Target, a polymer-forming cytoskeletal protein from Cytophagales: MFNSNKQNMASEDKQPTGSGSIVSSSTVMIGNIESNDLLRIEGKVNGDILKAPRVIVGSKGEIHGNITCGQLDVEGTIHGNIACKSKVICKSTAKITGEVKAADLKVEAGALINGKISIGSQAGAVVEKK

Starting design, a minibinder of 64 residues: NPNSDFKLEIEFPDGITLTKTKDSYTVSKDGKEPKKLSKKEFKKLLEKQFKKYGMNIDVEFLNQ

Folding the sequences together gives this model.
């Protein structure tokens, strides 16, 4: 059953050794992202994150677009609307402009949020974006 | 004291922390023992802190 099999195991299964994907600090990504794994943004994204179980936006990360995810940890900058199924944590360097929808929100000292915050049991089905 | 219950927790640079749990509103300073607030007091203090730090935020609790 493994014979020449589609070589799925093959090499390619570029299966990342860890679970997760990274947009590096030197990368500018234009377009939308979906992931079934952790997504770590250390560079710039011009587009939406349409689905991810967890998103981490590092201190150099910058997102211009909307984020729909399970959990969000942010140290960098987000311009757009955030719809998280469970928790959003805004670390001390975070800057968010837009709406934040989450079940639970923690904002650490130093973080800046300009816009609207909606907290409640909005599990996942927050927005259908166009 | 675990904060697994919080619905909103905001820490400000002056050491003020405003916390809403299921039906409780509290304020603490520099990690000291929290004091309970009424919902009205919490919103007023939250708005004051937002203005102090230049944050223009409209907060809505979607409590069905």
């Amino acid at each position: 059953m493994f014979n020449s099999n589609k070589q799925n195991m093959a090499s390619e299964d570029k299966q990342p050794t860890g679970s997760g994907s990274i947009v590096s600090s030197s990368t500018v990504m234009i377009g939308n992202i979906e992931s079934n794994d952790l997504l770590r943004i250390e560079g710039k994204v011009n587009g939406d994150i349409l689905k991810a179980p967890r998103v981490i936006v590092g201190s150099k990360g910058e997102i211009h677009g909307n984020i729909t995810c399970g959990q969000l940890d942010v140290e960098g900058t987000i311009h757009g609307n955030i719809a998280c199924k469970s928790k959003v944590i805004c670390k001390s360097t975070a800057k968010i402009t837009g709406e934040v929808k989450a079940a639970d929100l923690k904002v650490e000292a130093g973080a800046l949020i300009n816009g609207k915050i909606s907290i409640g049991s909005q599990a996942g089905a927050v927005v259908e974006k166009k | 004291n675990p904060n697994s219950d919080f619905k909103l927790e905001i820490e400000f640079p002056d050491g003020i922390t405003l916390t809403k749990t299921k039906d409780s509103y509290t304020v603490s300073k520099d990690g000291k023992e929290p004091k309970k607030l009424s919902k009205k007091e919490f919103k007023k203090l939250l708005e004051k802190q937002f203005k102090k730090y230049g944050m223009n935020i409209d907060v809505e609790f979607l409590n069905q």

The site centres on two stretches of the target, Leu105 to Ala109 and Leu112 to Ile119, both largely strand. Binder strand 1 (Lys7 to Glu11) pairs with the first through backbone hydrogen bonds, and binder strand 4 (Ile57 to Phe61), with its flanking loop residues, pairs with the second. Nonpolar binder side chains lie against target Leu105, Val107, Leu112, Ile113, Ile117 and Ile119.

All structures and outcomes here are computed predictions, not assay measurements. Each round makes one change to the incumbent, the best design so far.

Round 1 is p.Lys7Arg, in strand 1, where the lysine backbone hydrogen-bonds to target Leu105. With this change, affinity is predicted to stay about level, and the incumbent stands. Arg7 keeps that bond, adds backbone hydrogen bonds with target Ala103 and Asp104, and rests against Asp104. These additions at the end of the pairing apparently count for little.

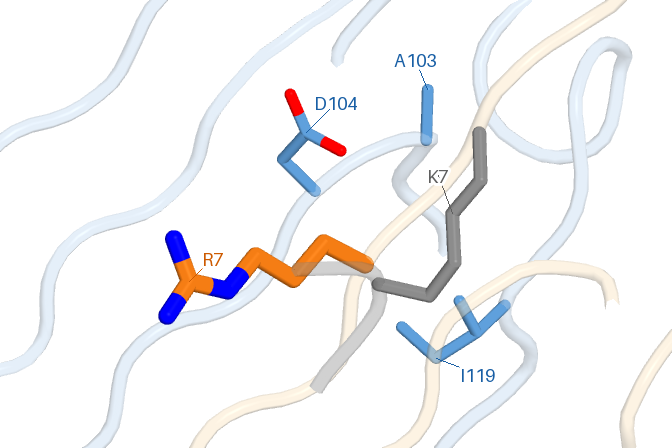
The p.Lys7Arg change near target Ala103, Asp104 and Ile119, with the old side chain gray, the new one orange and target residues blue. Throughout, dashed lines are the polar contacts of just the one model drawn; some don't hold up in repeat predictions, and the text doesn't count them.

Round 2 is p.Met55Leu, in the loop before strand 4, where methionine lies against target Leu112. The binder with this change is a weaker predicted hit than the incumbent, so Met55 stays. The variant cannot be placed reliably on the target, leaving its contacts unknown. Leucine is also hydrophobic, but shorter and branched, so the site may need methionine's reach and flexibility.

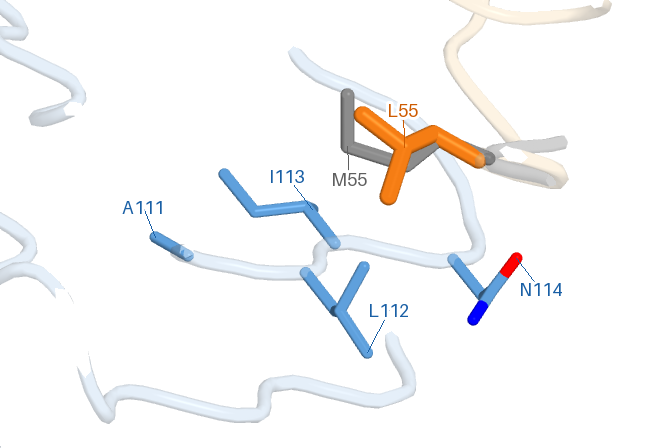
The p.Met55Leu variant laid onto the earlier design's pose, with target Ala111, Leu112, Ile113 and Asn114.

Round 3 is p.Leu62Ile, in the loop after strand 4. Leucine touches target Ser118 and bonds to the backbone of target Ile119. Versus the incumbent, the variant is expected to bind about equally well, and it is not kept. Ile62 retains these contacts and reaches target Ala123, while binder Lys7 gains a backbone bond to target Ala103. Either isomer seems to fit here.

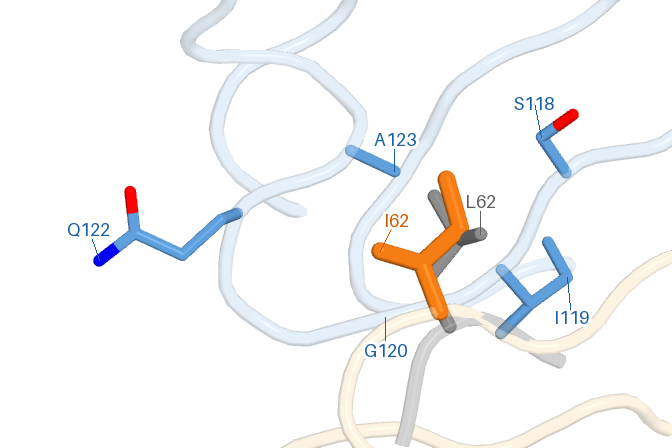
The p.Leu62Ile change beside target Ser118, Ile119 and Ala123.

Round 4 is p.Ile57Val, in strand 4, where isoleucine sits against target Ile113 and Ile117. Following this change, the target is predicted to be bound far better, and the variant becomes the incumbent. Val57 touches the same residues, so the contacts alone do not explain the gain. Valine keeps the beta-branching that suits a strand but is one carbon smaller, which may let the surfaces settle together with less crowding.

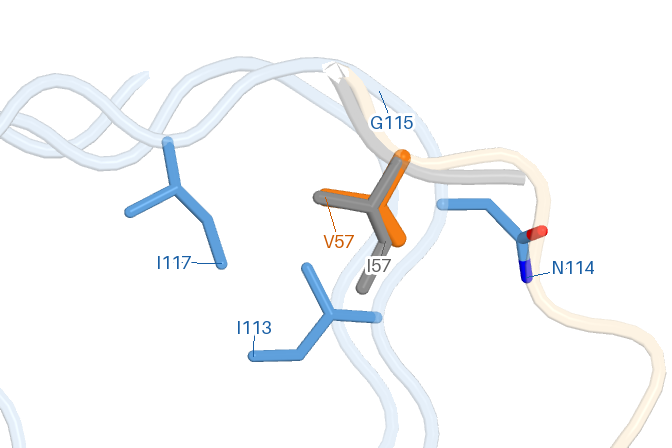
The p.Ile57Val change among target Ile113, Asn114, Gly115 and Ile117.

Round 5 is p.Phe50Tyr, in helix 1, where phenylalanine has no lasting contact with the target. The variant is a weaker predicted binder than the incumbent and is dropped. Tyr50 grazes target Val107, Ile113 and Ile117. A plausible cost is that its hydroxyl gives up water among nonpolar side chains that offer no hydrogen bond in return.

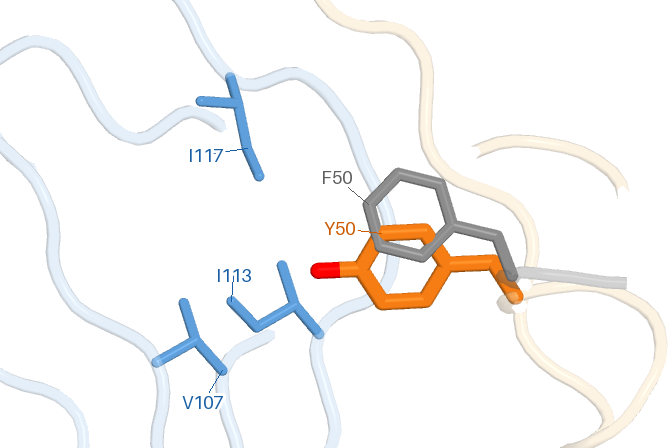
The p.Phe50Tyr change with target Val107, Ile113 and Ile117.

Round 6 is p.Asn1Ile, at the binder's amino terminus, which does not consistently meet the target. Predicted affinity stays about where it is, and Asn1 remains. Ile1 finds no regular partner either, so its hydrophobic surface presumably goes unused. Binder Lys7 gains a salt bridge to target Asp104, without evident benefit.

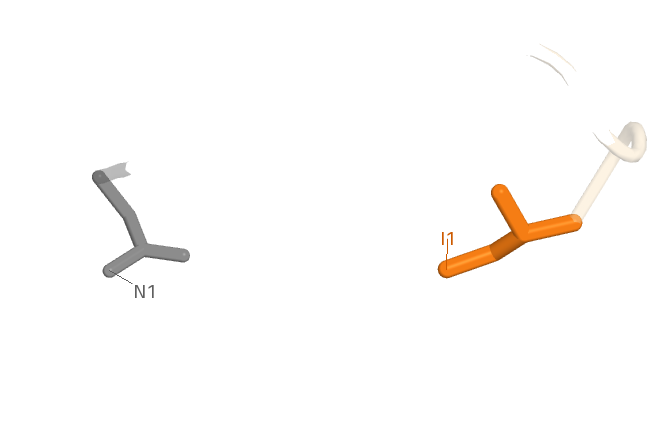
The p.Asn1Ile change, with the old binder laid onto the new pose and no target residue close enough to draw.

Round 7 is p.Glu11Leu, in strand 1. Glutamate bonds through its backbone to target Val107 and Ala109 and leans on target Glu108 and Ala109. The binder with leucine is a comparable predicted hit, and the incumbent holds. Leu11 preserves all these contacts, and binder Pro13 comes against target Ala109. The charge here seems unimportant, even next to a target glutamate.

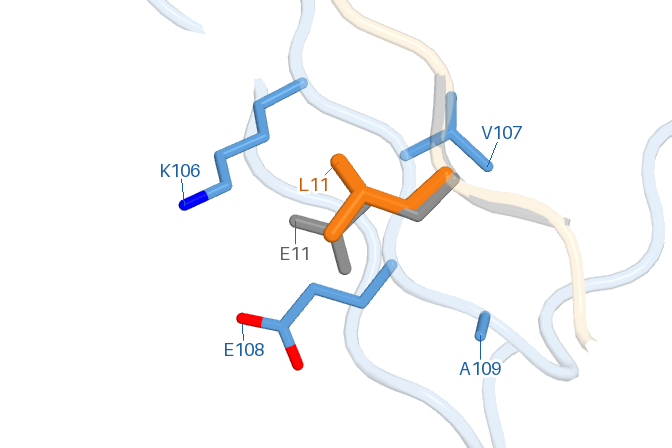
The p.Glu11Leu change alongside target Lys106, Val107, Glu108 and Ala109.

Round 8 is p.Gly54Thr, at a loop glycine that only brushes target Asn114. Versus the incumbent, modelled binding is about equal, so Gly54 stays. Thr54 makes the same glancing contact. The loop appears to have room for a side chain but little for it to grip.

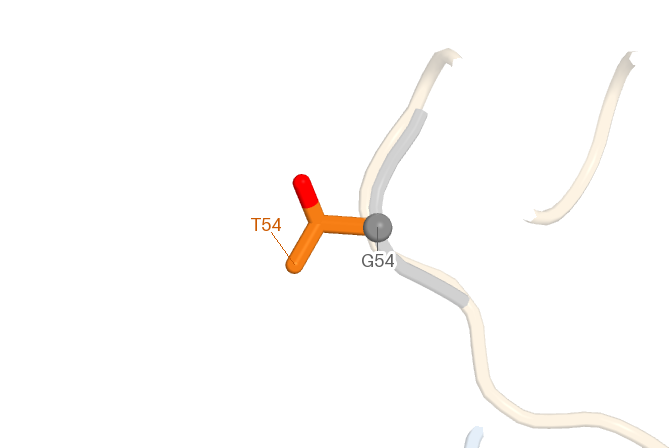
The p.Gly54Thr change, with no target residue near enough to draw.

Round 9 is p.Glu9Tyr, in strand 1. Glutamate pairs with the backbone of target Leu105 and Val107 and lies against target Lys106, although the starting design's salt bridge to that lysine is absent in the incumbent. Following the change, the target is expected to be bound better, and this variant, carrying Tyr9 and Val57, takes over. Tyr9 has the same partners. Its ring may cover the lysine's aliphatic stem, or the gain may come from removing a charge that is costly to shield from water.

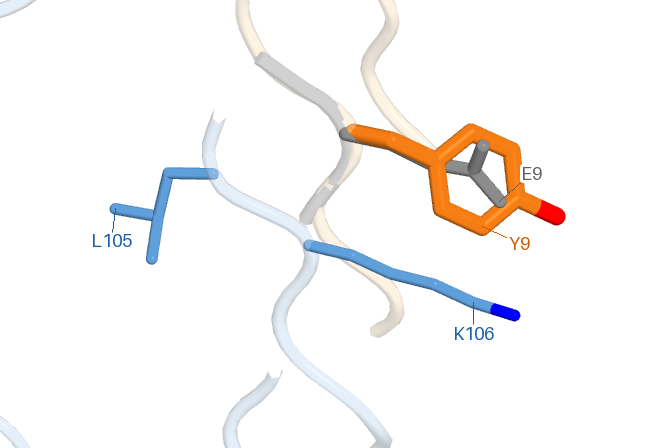
The p.Glu9Tyr change next to target Leu105 and Lys106.

Round 10 repeats p.Phe50Tyr with Tyr9 in place; the helix phenylalanine still has no persistent target contact. The variant is again a weaker predicted binder and is set aside. Tyr50 skims target Val107 and Ile113, binder Met55 gains contact with target Asn114, and binder Phe61 loses target Ile119. The repeat supports the idea that a hydroxyl disturbs this nonpolar region.

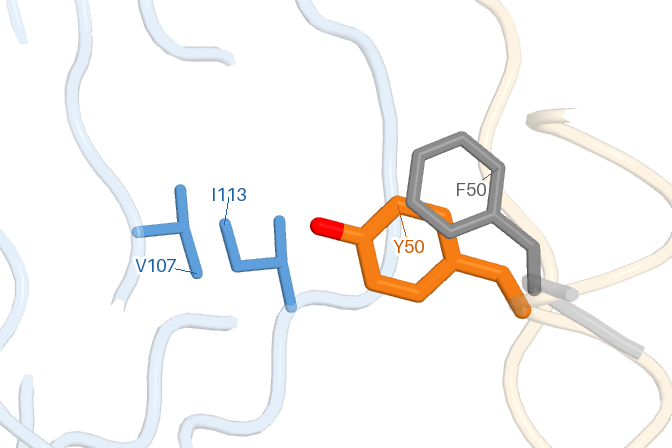
The p.Phe50Tyr change with target Val107 and Ile113.

Round 11 is p.Val57Ile, restoring the original strand 4 residue where valine meets target Ile113 and Ile117. With this change, affinity is predicted to fall sharply, so Val57 stays. Ile57 touches the same residues, while binder Leu62 loses contact with target Ala123. The preference for valine holds with either glutamate or tyrosine at binder position 9, suggesting a tight limit on space.

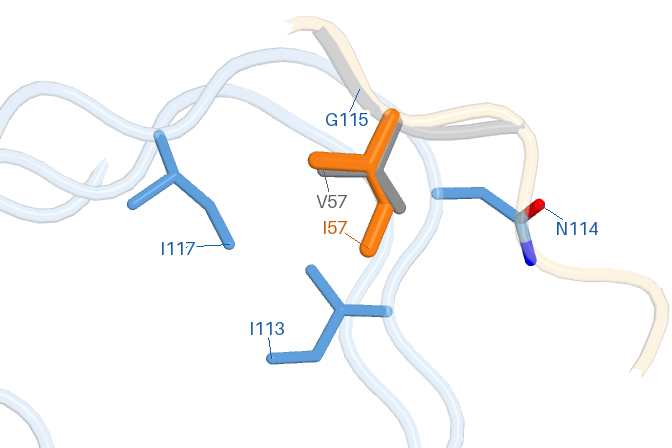
The p.Val57Ile change among target Ile113, Asn114, Gly115 and Ile117.

Round 12 is p.Asp5Asn, in the binder's opening loop, where aspartate has no regular target partner. The binder with asparagine is a comparable predicted hit and is not adopted. Asn5 is likewise unengaged, though binder Phe6 now rests on target Asp104. This charge probably lies too far outside the interface to matter.

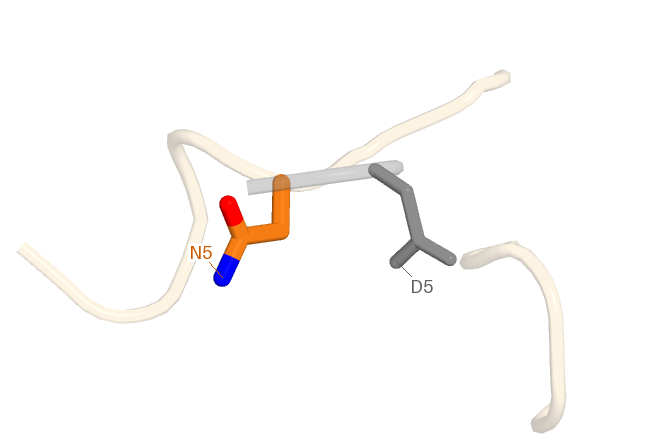
The p.Asp5Asn change, with no target residue within drawing range.

Round 13 returns to p.Lys7Arg, with the lysine backbone still bonded to target Leu105. Versus the incumbent, the variant is computed to bind about as well, and Lys7 remains. Arg7 keeps the bond and forms a salt bridge with target Asp104, which binder Phe6 also contacts. Competition from water may leave such a peripheral ion pair with little net value.

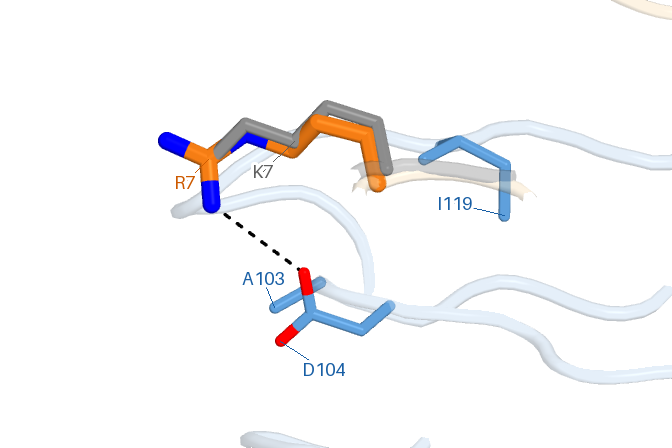
The p.Lys7Arg change near target Ala103, Asp104 and Ile119.

Round 14 is p.Met55Val, at the loop methionine that now lies against target Leu112 and Ile113. Following this change, the target is predicted to be bound far worse, and Met55 is retained. No dependable bound arrangement emerges, so there are no new contacts to read. As with leucine, a shorter, branched chain may fail to span this hydrophobic patch, and valine is shorter still.

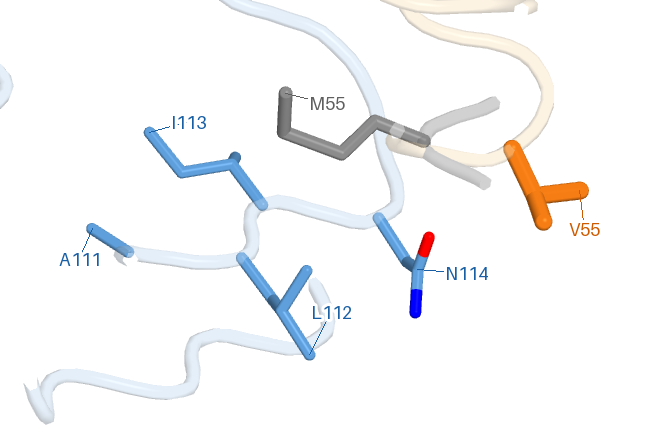
The p.Met55Val variant laid onto the earlier design's pose, with target Ala111, Leu112, Ile113 and Asn114.

Round 15 is p.Phe6Ser, in the loop before strand 1, where phenylalanine lightly contacts target Asp104 and Leu105. The variant is essentially no different in predicted binding, and the incumbent continues. Ser6 makes only faint contact with target Ala103, Asp104, Ile119 and Gly120. The aromatic ring apparently contributes little.

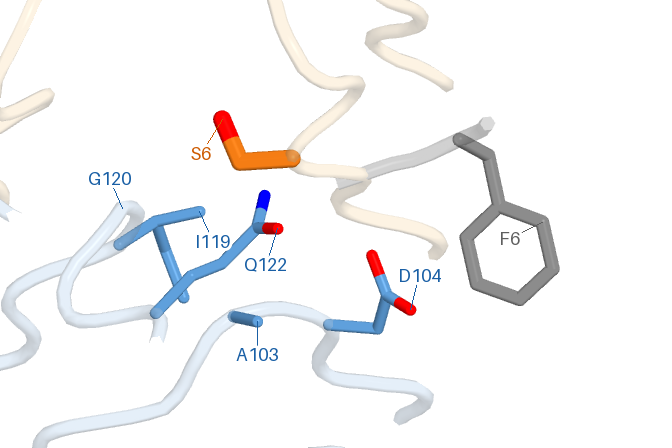
The p.Phe6Ser change, with the old binder laid onto the new pose, near target Ala103, Asp104, Ile119 and Gly120.

Round 16 is p.Glu60Met, in strand 4. Glutamate lies along target Lys116, forms a salt bridge with it, and pairs with the backbone of target Ile117 and Ile119. With methionine, affinity is expected to hold roughly steady, and Glu60 stays. Met60 loses the salt bridge but keeps the rest, while binder Phe6 gains contact with target Lys87 and Asp104. The ion pair looks dispensable, though the added contacts could mask a cost.

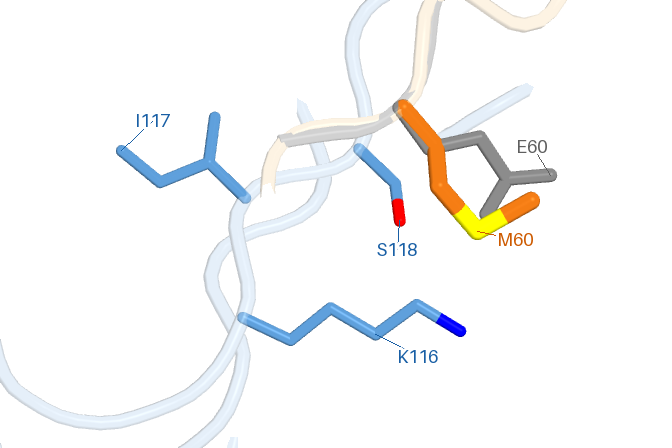
The p.Glu60Met change beside target Lys116, Ile117 and Ser118.

Round 17 is p.Glu11Pro, at the strand 1 glutamate that bonds to the backbone of target Val107 and Ala109 and touches target Glu108 and Ala109. The binder with proline is a far weaker predicted hit and is discarded. Pro11 keeps the Glu108 contact and the Ala109 bond, but loses the Val107 bond and the packing against Ala109. Elsewhere, binder Phe50 replaces binder Val59 against target Ile117, and binder Asp58 meets target Lys116. Proline has no amide hydrogen to donate, and since leucine is tolerated here, broken strand pairing is the likely cause.

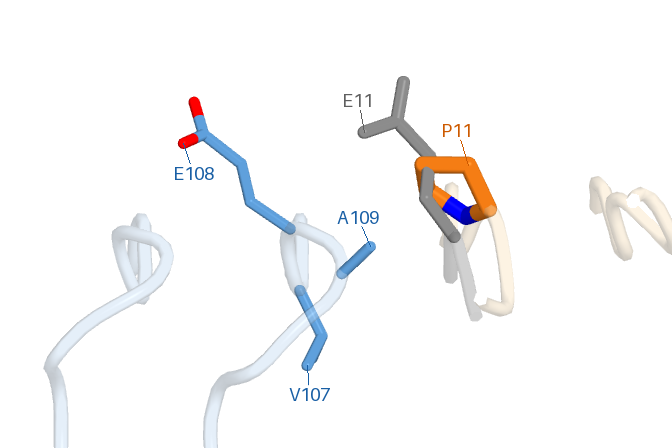
The p.Glu11Pro change alongside target Val107, Glu108 and Ala109.

Round 18 is p.Tyr9Ala, where tyrosine rests on target Lys106 and pairs with target Leu105 and Val107. Versus the incumbent, predicted binding is about the same, and Tyr9 stays. Ala9 keeps the backbone bonds but no longer reaches the lysine. This argues against the ring as the main source of the gain in round 9; removing glutamate fits both results better.

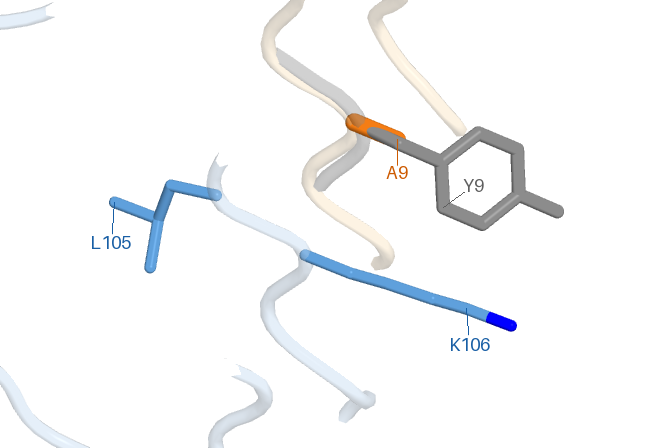
The p.Tyr9Ala change next to target Leu105 and Lys106.

Round 19 is p.Val59Phe, in strand 4, where valine sits against target Ile117. Following this change, the target is expected to be bound far worse, and Val59 is kept. Phe59 still meets Ile117, but binder Glu60 and Leu62 lose their backbone bonds to target Ile119, and Leu62 leaves target Ala123. New contacts from binder Phe6 to target Ile119 and Gly120, and a backbone hydrogen bond between binder Lys7 and target Asp104, do not compensate. The bulky ring probably pries the end of the strand away.

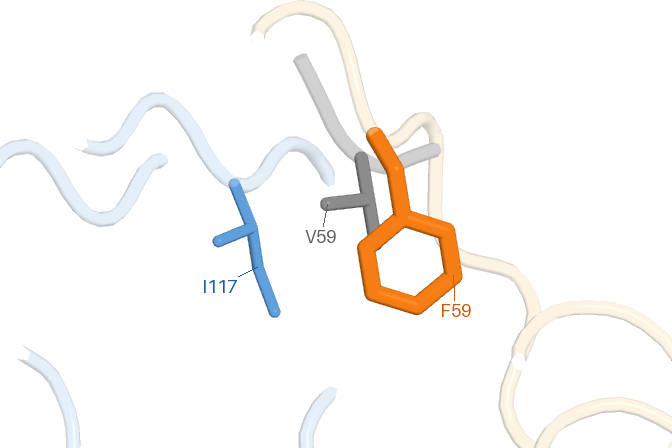
The p.Val59Phe change with target Ile117.

The best design overall is the incumbent from round 9. It carries p.Glu9Tyr and p.Ile57Val, has a confidently modelled interface, and is predicted to bind far better than the start.

Final sequence: NPNSDFKLYIEFPDGITLTKTKDSYTVSKDGKEPKKLSKKEFKKLLEKQFKKYGMNVDVEFLNQ

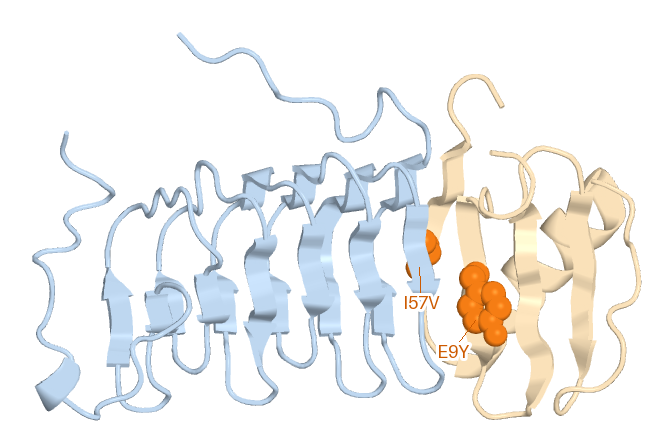
The whole final complex, with the target pale blue, the binder pale orange and the changed side chains, Tyr9 and Val57, as orange spheres.

The predictions favor a binder that keeps its backbone paired with both stretches of the target. Binder positions 7, 9 and 11 bond to target Leu105, Val107 and Ala109, while binder positions 56, 58, 60 and 62 bond to target Gly115, Ile117 and Ile119. The side chains tested at these positions are mostly forgiving, although position 9 appears to prefer an uncharged residue to glutamate, and proline should be avoided at 11.

The intervening hydrophobic positions that were tested need a closer fit. The predictions favor long, flexible methionine at binder position 55 against target Leu112 and Ile113, and compact valine at 57 and 59 against the patch formed by target Ile113 and Ile117. Binder Leu8, Ile10 and Phe61 also supply nonpolar packing, but remain untested. The predictions disfavor leucine or valine at 55, extra bulk at 57 or 59, and a hydroxyl on binder Phe50, and they show little return from added peripheral salt bridges or changes to the amino-terminal loop.